Substitutions in a minibinder against a GNAT family acetyltransferase

The target is an acetyltransferase (GNAT) family protein from Acinetobacter puyangensis, possibly a single domain of it: MDTTSKFSLDASFDVKILSDDDFEEFPEIIDFVIASRQQLFPMLDHCQLPEDLLYFDDTFISTKSGCFIRIRSQQALVAVAGFKAYDFRFQHLNIQPNATVELVKLYVSPQYRRMGIAQYLVNELKTIARQRKINNLYLHTHPFLPGAQAFWLRQGFKLIHQDTDPIWRTLHMLYPLNAT

The starting design is a 63-residue minibinder: MRVRVRVRQIRPVSEEDRKRAERALKVYIEQGYELDPLTEQGKKNLERFKRLMEKYGYEVEVV

Modelled complex:
């Protein structure tokens, strides 16, 4: 049963997988991502770009391990999501070293939530990753983000580890794209 | 590498284009987007930044 094949965004939504030719949009997109980061993580310093946004082209645009999707409604950005090469920096997870990308930057503006936009973006990223022969999707999230773990479980991700530090308690989640 | 610029308005600018220019300046210069002219991506980004600012009505001089 394929319930995702019946979802389509209202015709007023403009969906784009970014390419090099879309560079005029990059400043607005990066600003939108930073604004979403400020809402989700107000305790962090937001004066400098994180490394993946500092090298946006190299991270998301000019490599097959990168992808970035944005959605507009009436010319305004309303949602984004992407993936980037996963660097296996969390060695305690014992993830097999094969083609793995990390889902990052999923955000939907509050007034557009509960319309299936986040699920749409995740499904598009899964499709693109499969087409590129990627083996796994990795992500991390946090218990303090309301509804995040439940959302990712509904997308078929499995919790593989939860960190025990008192502040972040990071939830590490994985979605194998190829059955083993 | 930090890139410092001087920006000068060279024609009348609409409110929308002023906001676009301010956003480009924030992202490229203030937040440190890759503009290192010793790399191919940095050269490309610096030219893109200059062209965007000129499109919005501003001339950019690297100082």
């Amino acid at each position: 049963m394929d319930t995702t094949s019946k979802f389509s965004l209202d015709a007023s939504f403009d969906v784009k997988i970014l390419s090099d030719d879309d560079f005029e949009e990059f400043p607005e997109i990066i600003d939108f991502v930073i604004a979403s980061r400020q809402q989700l993580f107000p305790m962090l310093d937001h004066c400098q770009l994180p490394e993946d946004l500092l090298y946006f082209d190299d991270t998301f645009i000019s490599t097959k391990s990168g992808c970035f999707i944005r959605i507009r409604s009436q010319q305004a950005l309303v949602a984004v999501a992407g993936f980037k090469a996963y660097d296996f920096r969390f060695q305690h997870l014992n993830i097999q070293p094969n083609a793995t990308v990390e889902l990052v930057k999923l955000y939907v503006s509050p007034q557009y939530r509960r319309m299936g936009i986040a699920q749409y973006l995740v499904n598009e990223l899964k499709t693109i990753a499969r087409q590129r022969k990627i083996n796994n999707l990795y992500l991390h999230t946090h218990p303090f983000l309301p509804g995040a773990q439940a959302f990712w479980l509904r997308q078929g991700f499995k919790l593989i580890h939860q960190d025990t530090d008192p502040i972040w308690r990071t939830l590490h989640m994985l979605y194998p794209l190829n059955a083993t | 590498m930090r890139v410092r610029v001087r920006v000068r308005q060279i024609r009348p600018v609409s409110e929308e284009d002023r906001k676009r220019a301010e956003r480009a300046l924030k992202v490229y210069i203030e937040q440190g987007y890759e503009l290192d002219p010793l790399t191919e991506q940095g050269k490309k980004n610096l030219e893109r930044f200059k062209r965007l600012m000129e499109k919005y009505g501003y001339e950019v001089e690297v100082v």

The target's site is largely helical, with acidic residues (D20, E24, E28, D31, D57, D58) alongside nonpolar and aromatic ones (F23, P27, I30, I34, L49, L54, Y55, F56). All structures and outcomes here are computed predictions, untested by experiment. Each candidate is made from and compared with the baseline, the best design so far, and substitutions always refer to the binder.

1. L52, in the binder's second helix, rests against target E24 and P27. What does L52G do? Prediction: It underperforms in silico, and no reliable binding pose emerges. Glycine probably costs both packing and helix stability.

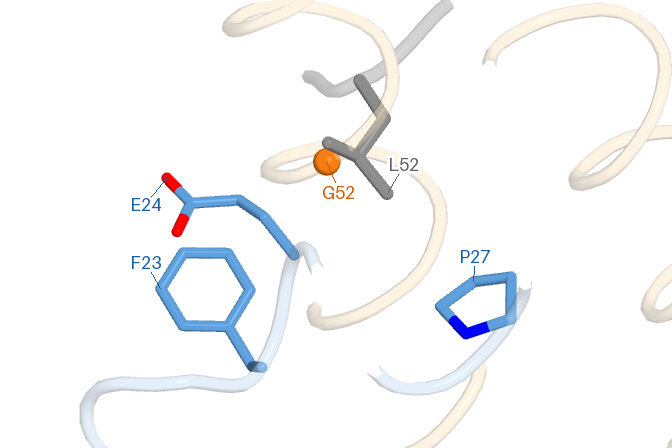
L52G is shown near target F23, E24 and P27, with the old side chain gray, the new residue orange and the target's residues blue. Dashes in these pictures mark polar contacts in a single prediction; the text goes by what most predictions agree on, which may be fewer bonds.

2. In the binder's first helix, R23 touches target P27 and E28 and forms a salt bridge with D31, while binder Y28 also touches P27. How does R23Y/Y28K fare? Prediction: It is inferior by the score. The binder cannot be placed with confidence, and neither substitution can be blamed separately.

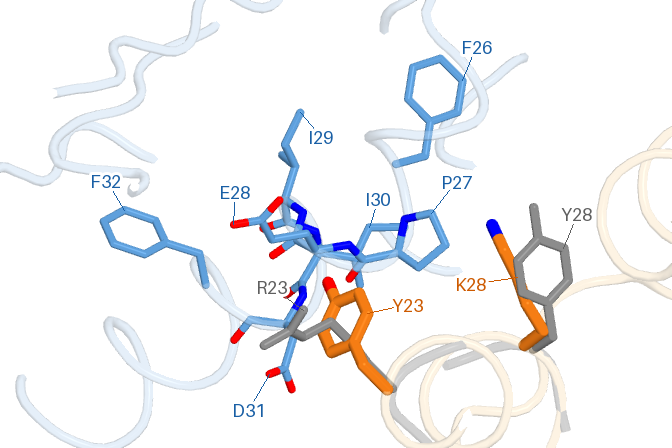
R23Y/Y28K is overlaid on the earlier pose beside target P27, E28 and D31.

3. Binder loop residue G32 grazes target L54, and binder L52 meets target E24 and P27. What follows from G32D/L52I? Prediction: The pair is expected to hurt. The pose is uncertain, so contacts offer no explanation.

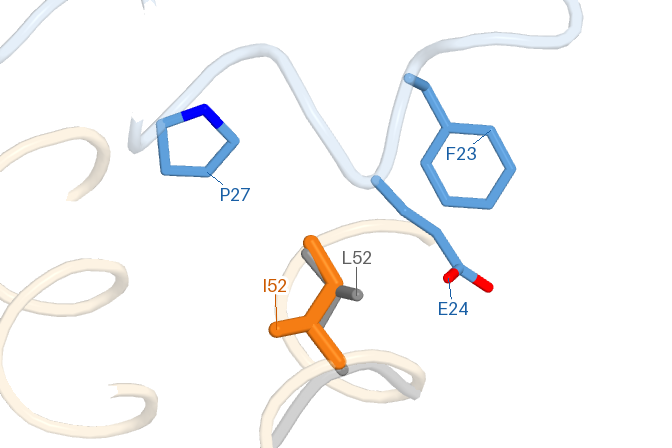
L52I is overlaid on the earlier pose beside target F23, E24 and P27.

4. R48, in the binder's second helix, forms salt bridges with target D20 and D57, hydrogen-bonds to the D20 backbone and lies against F23. What about R48Y? Prediction: This candidate underperforms in silico and has no dependable pose. Removing a positive charge between two aspartates is a plausible cause.

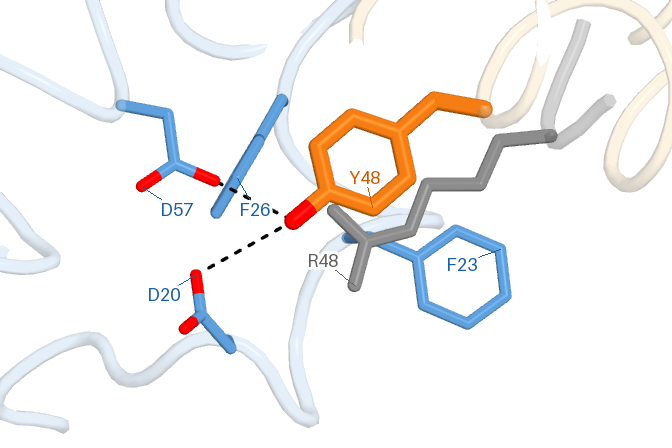
R48Y appears with target D20, F23, F26 and D57.

5. Q31, in the binder's first helix, touches target L49. How does Q31Y compare? Prediction: It is superior by the score and becomes the baseline. Tyrosine reaches target I30, I34 and L49 and hydrogen-bonds to D31. Its ring probably covers this nonpolar patch better, although contacts also shift elsewhere.

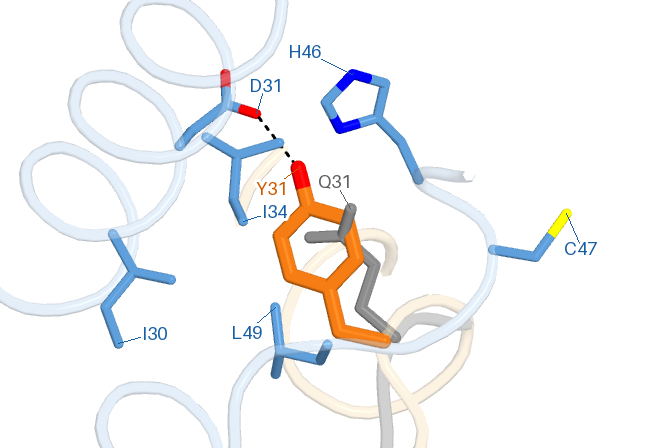
Q31Y appears with target I30, D31, I34 and L49.

6. Binder R48 still pairs with target D20 and D57 and touches F23. What happens with R48H? Prediction: The substitution is expected to hurt. Histidine keeps the F23 contact but loses both salt bridges, probably because it is shorter and mostly uncharged.

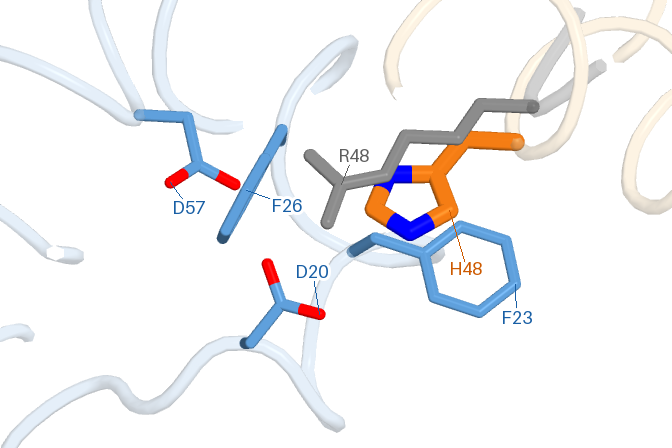
R48H is drawn beside target D20, F23, F26 and D57.

7. Binder loop residue Y33 touches target L49 and L54 and hydrogen-bonds to the L53 backbone. K55, in the binder's second helix, pairs with target E24. How does Y33F/K55E perform? Prediction: By the score, it is inferior. Phenylalanine contacts target I30 and L54 without the hydrogen bond, and glutamate puts a like charge near E24. Either could be responsible.

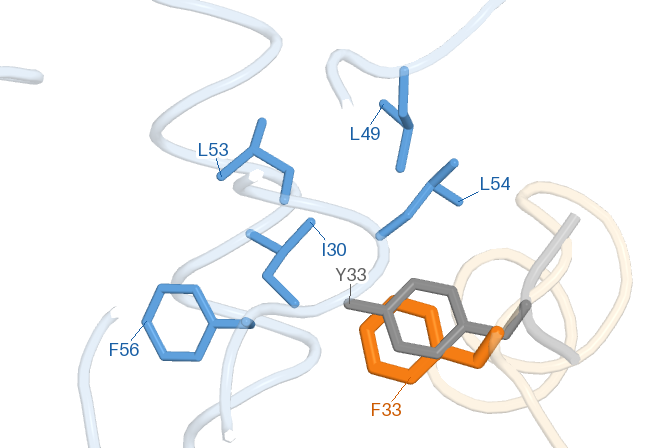
Y33F is drawn beside target I30, L49, L53, L54 and F56.

8. Binder L52 now lies against target F23, E24 and P27. What is the effect of L52Y? Prediction: It underperforms in silico, with no trustworthy pose. The ring may be too bulky for a space that suits leucine.

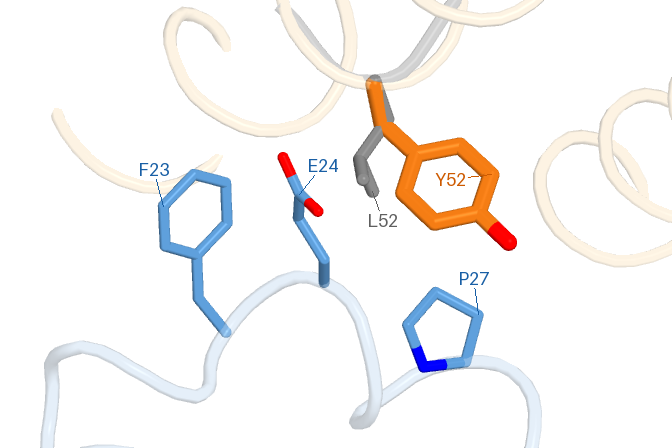
L52Y is shown with target F23, E24 and P27.

9. V27, in the binder's first helix, sits against target P27 and I30. What does V27I do? Prediction: It outperforms the baseline in silico and is carried forward. Isoleucine touches the same residues, perhaps filling the space more fully, while binder Y31 loses its contacts with target I30 and D31.

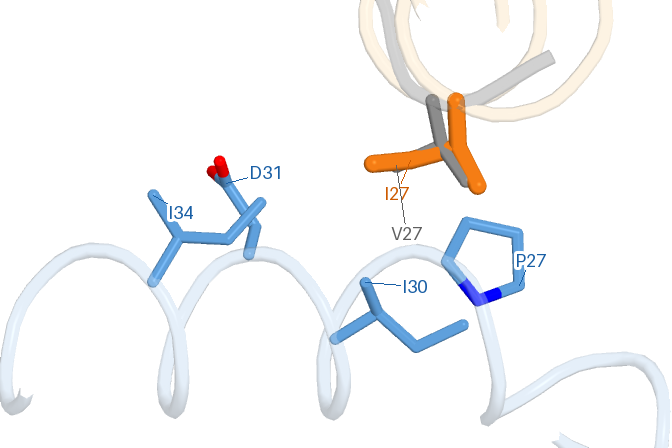
V27I is shown with target P27, I30, D31 and I34.

10. Q41, in the binder's second helix, touches and hydrogen-bonds to target D57. How does Q41K fare? Prediction: Superior by the score, it becomes the baseline. Lysine forms a salt bridge with target D58 instead, and its charge probably suits this acidic stretch.

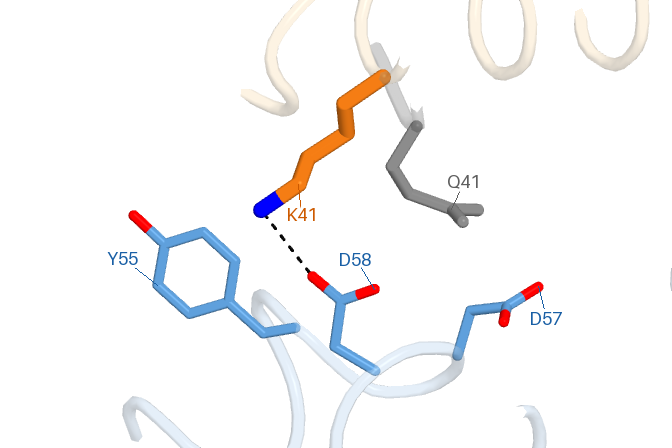
Q41K appears with target Y55, D57 and D58.

11. Binder loop residue L35 has no persistent target contact. What follows from L35R? Prediction: It is expected to hurt greatly. Arginine finds no steady partner either, and binder Y33 loses its hydrogen bond to target L53. The contacts do not account for so large a drop.

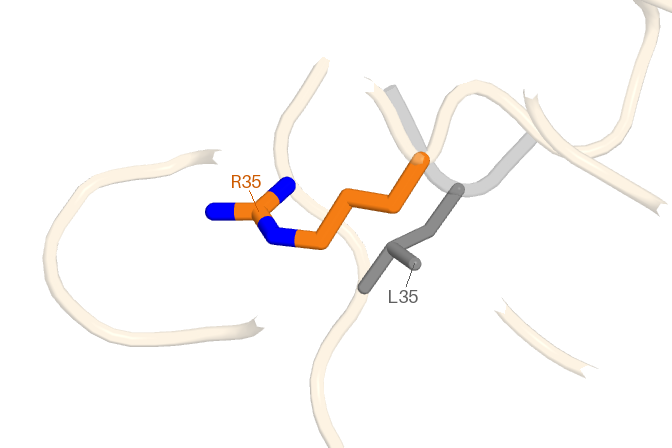
L35R is shown with no target residue near enough to draw.

12. Binder R48 again bonds to the backbone of target D20, alongside its two salt bridges and F23 contact. What does R48H do on this baseline? Prediction: It is far inferior by the score. Only the F23 contact survives, again suggesting that charge and reach matter here.

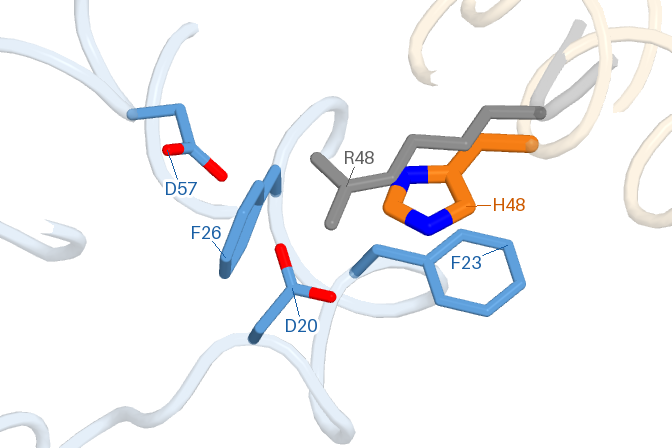
R48H appears with target D20, F23, F26 and D57.

13. Binder loop residue E34 now makes no lasting target contact. How does E34L compare? Prediction: It underperforms badly in silico. Leucine touches target Y55, while binder Y33 loses its bond to target L53. The loop may shift unfavorably, but the cause is unclear.

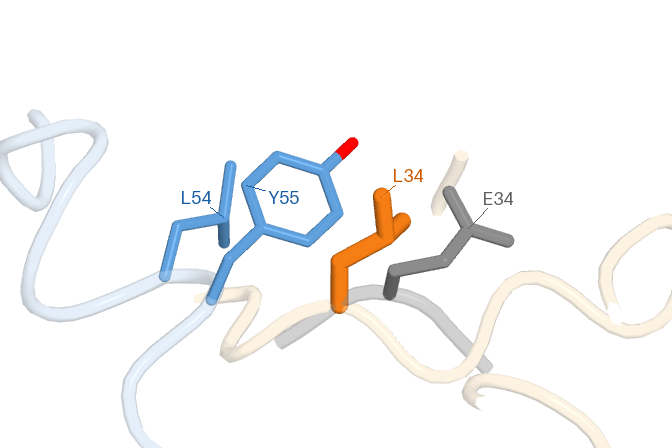
E34L is shown near target L54 and Y55, with the old binder overlaid on the new pose.

14. Binder Y31 rests on target I34 and L49. What happens with Y31R? Prediction: By the score, this candidate is far inferior. Arginine touches the same residues, but its charge probably suits them less well than a ring does. Binder Y33 also loses its bond to target L53 and gains contact with I30.

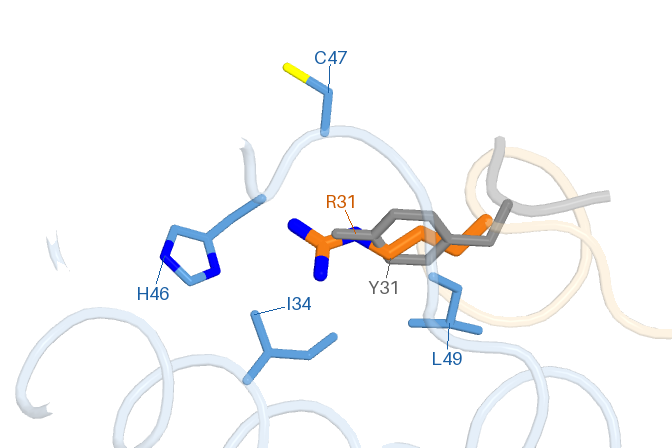
Y31R is drawn beside target I34, H46, C47 and L49.

15. Binder L52 touches target E24 and P27. What about L52V? Prediction: It is expected to hurt. Valine contacts target F23 and E24 but misses P27. Since glycine and tyrosine also underperform, leucine's size and shape seem to fit best.

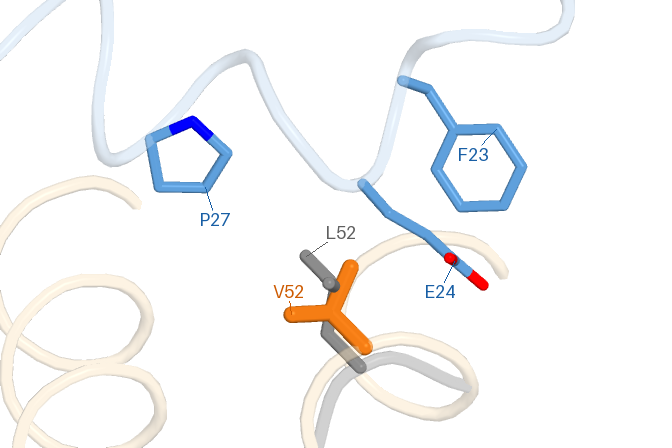
L52V is drawn beside target F23, E24 and P27.

16. Neither E34 nor L35 in the binder's loop holds a steady target contact. How does E34L/L35R perform? Prediction: The pair outperforms the baseline in silico and is kept, although each substitution alone is far inferior. R35 now lies against target Y55 and forms salt bridges with D57 and D58, while binder L34 has no steady partner. Removing the neighboring negative charge may free arginine to reach the target. Binder Y33 loses its bond to target L53 here too, so that loss alone is unlikely to explain the earlier drops.

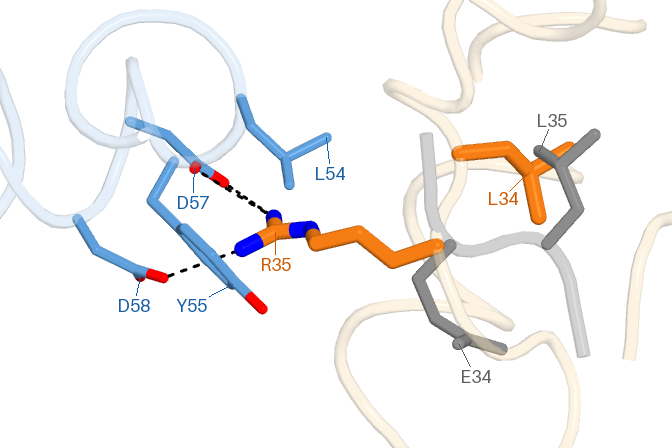
E34L/L35R is shown near target L54, Y55, D57 and D58, with the old binder overlaid on the new pose.

17. Binder R35 engages target Y55, D57 and D58, while Y56, in the binder's second helix, just brushes target E24. What does R35L/Y56E do? Prediction: It is expected to hurt severely. Neither new residue keeps a steady target contact. Losing arginine's salt bridges probably matters, as candidate 13 has the same loop sequence, but Y56E may contribute.

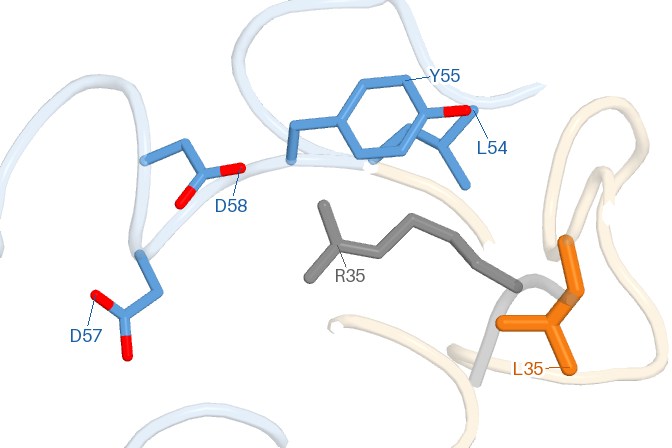
R35L appears with target L54, Y55, D57 and D58.

18. A24, in the binder's first helix, lightly touches target P27. How does A24H fare? Prediction: It underperforms in silico. Histidine settles against P27 while binder L52 loses that contact, suggesting that the larger side chain crowds the existing packing.

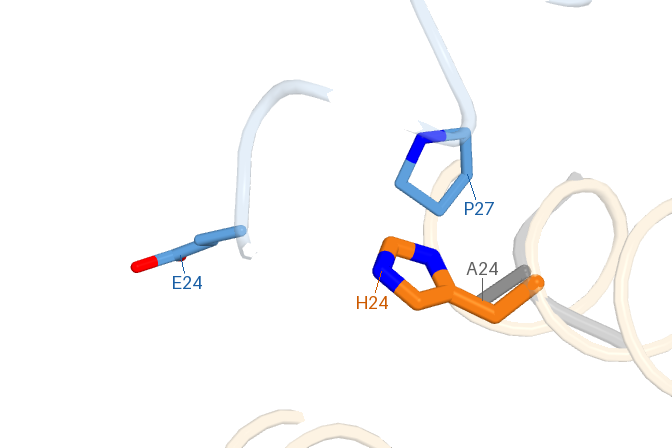
A24H appears with target E24 and P27.

The best design overall is candidate 16, which carries V27I/Q31Y/E34L/L35R/Q41K. It is far superior to the start by the score, and its interface is predicted with confidence.

Final sequence: MRVRVRVRQIRPVSEEDRKRAERALKIYIEYGYLRDPLTEKGKKNLERFKRLMEKYGYEVEVV

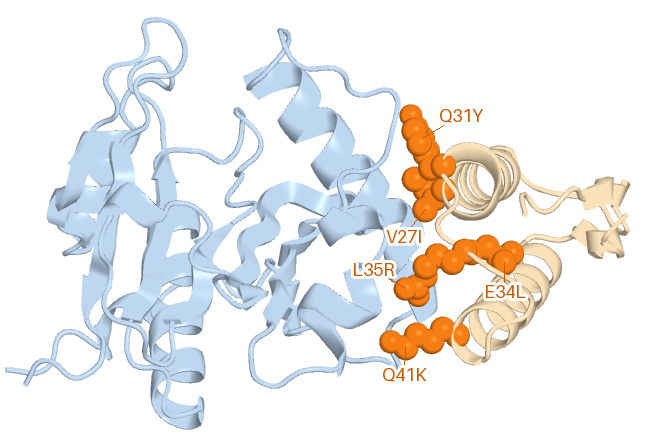
The final complex shows the target in pale blue and the binder in pale orange, with side chains that differ from the start as orange spheres.

The predictions favor a binder with fitted nonpolar packing bordered by positive charge. Binder I27 and L52 supply aliphatic side chains around target P27. Tyrosine is preferred at binder position 31, against target L49, and binder Y33 covers target I30, L54 and F56.

For the acidic residues, the predictions favor long, basic side chains: binder R48 at target D20, binder K41 at target D58, and binder R35 at target D57 and D58, provided E34L accompanies it. Binder R23, K26, K44 and K55 add modelled salt bridges, though none is tested alone.

The predictions argue against replacing binder R48 with a ring, resizing L52, putting arginine at position 31 or histidine at 24, and making either E34L or L35R without the other.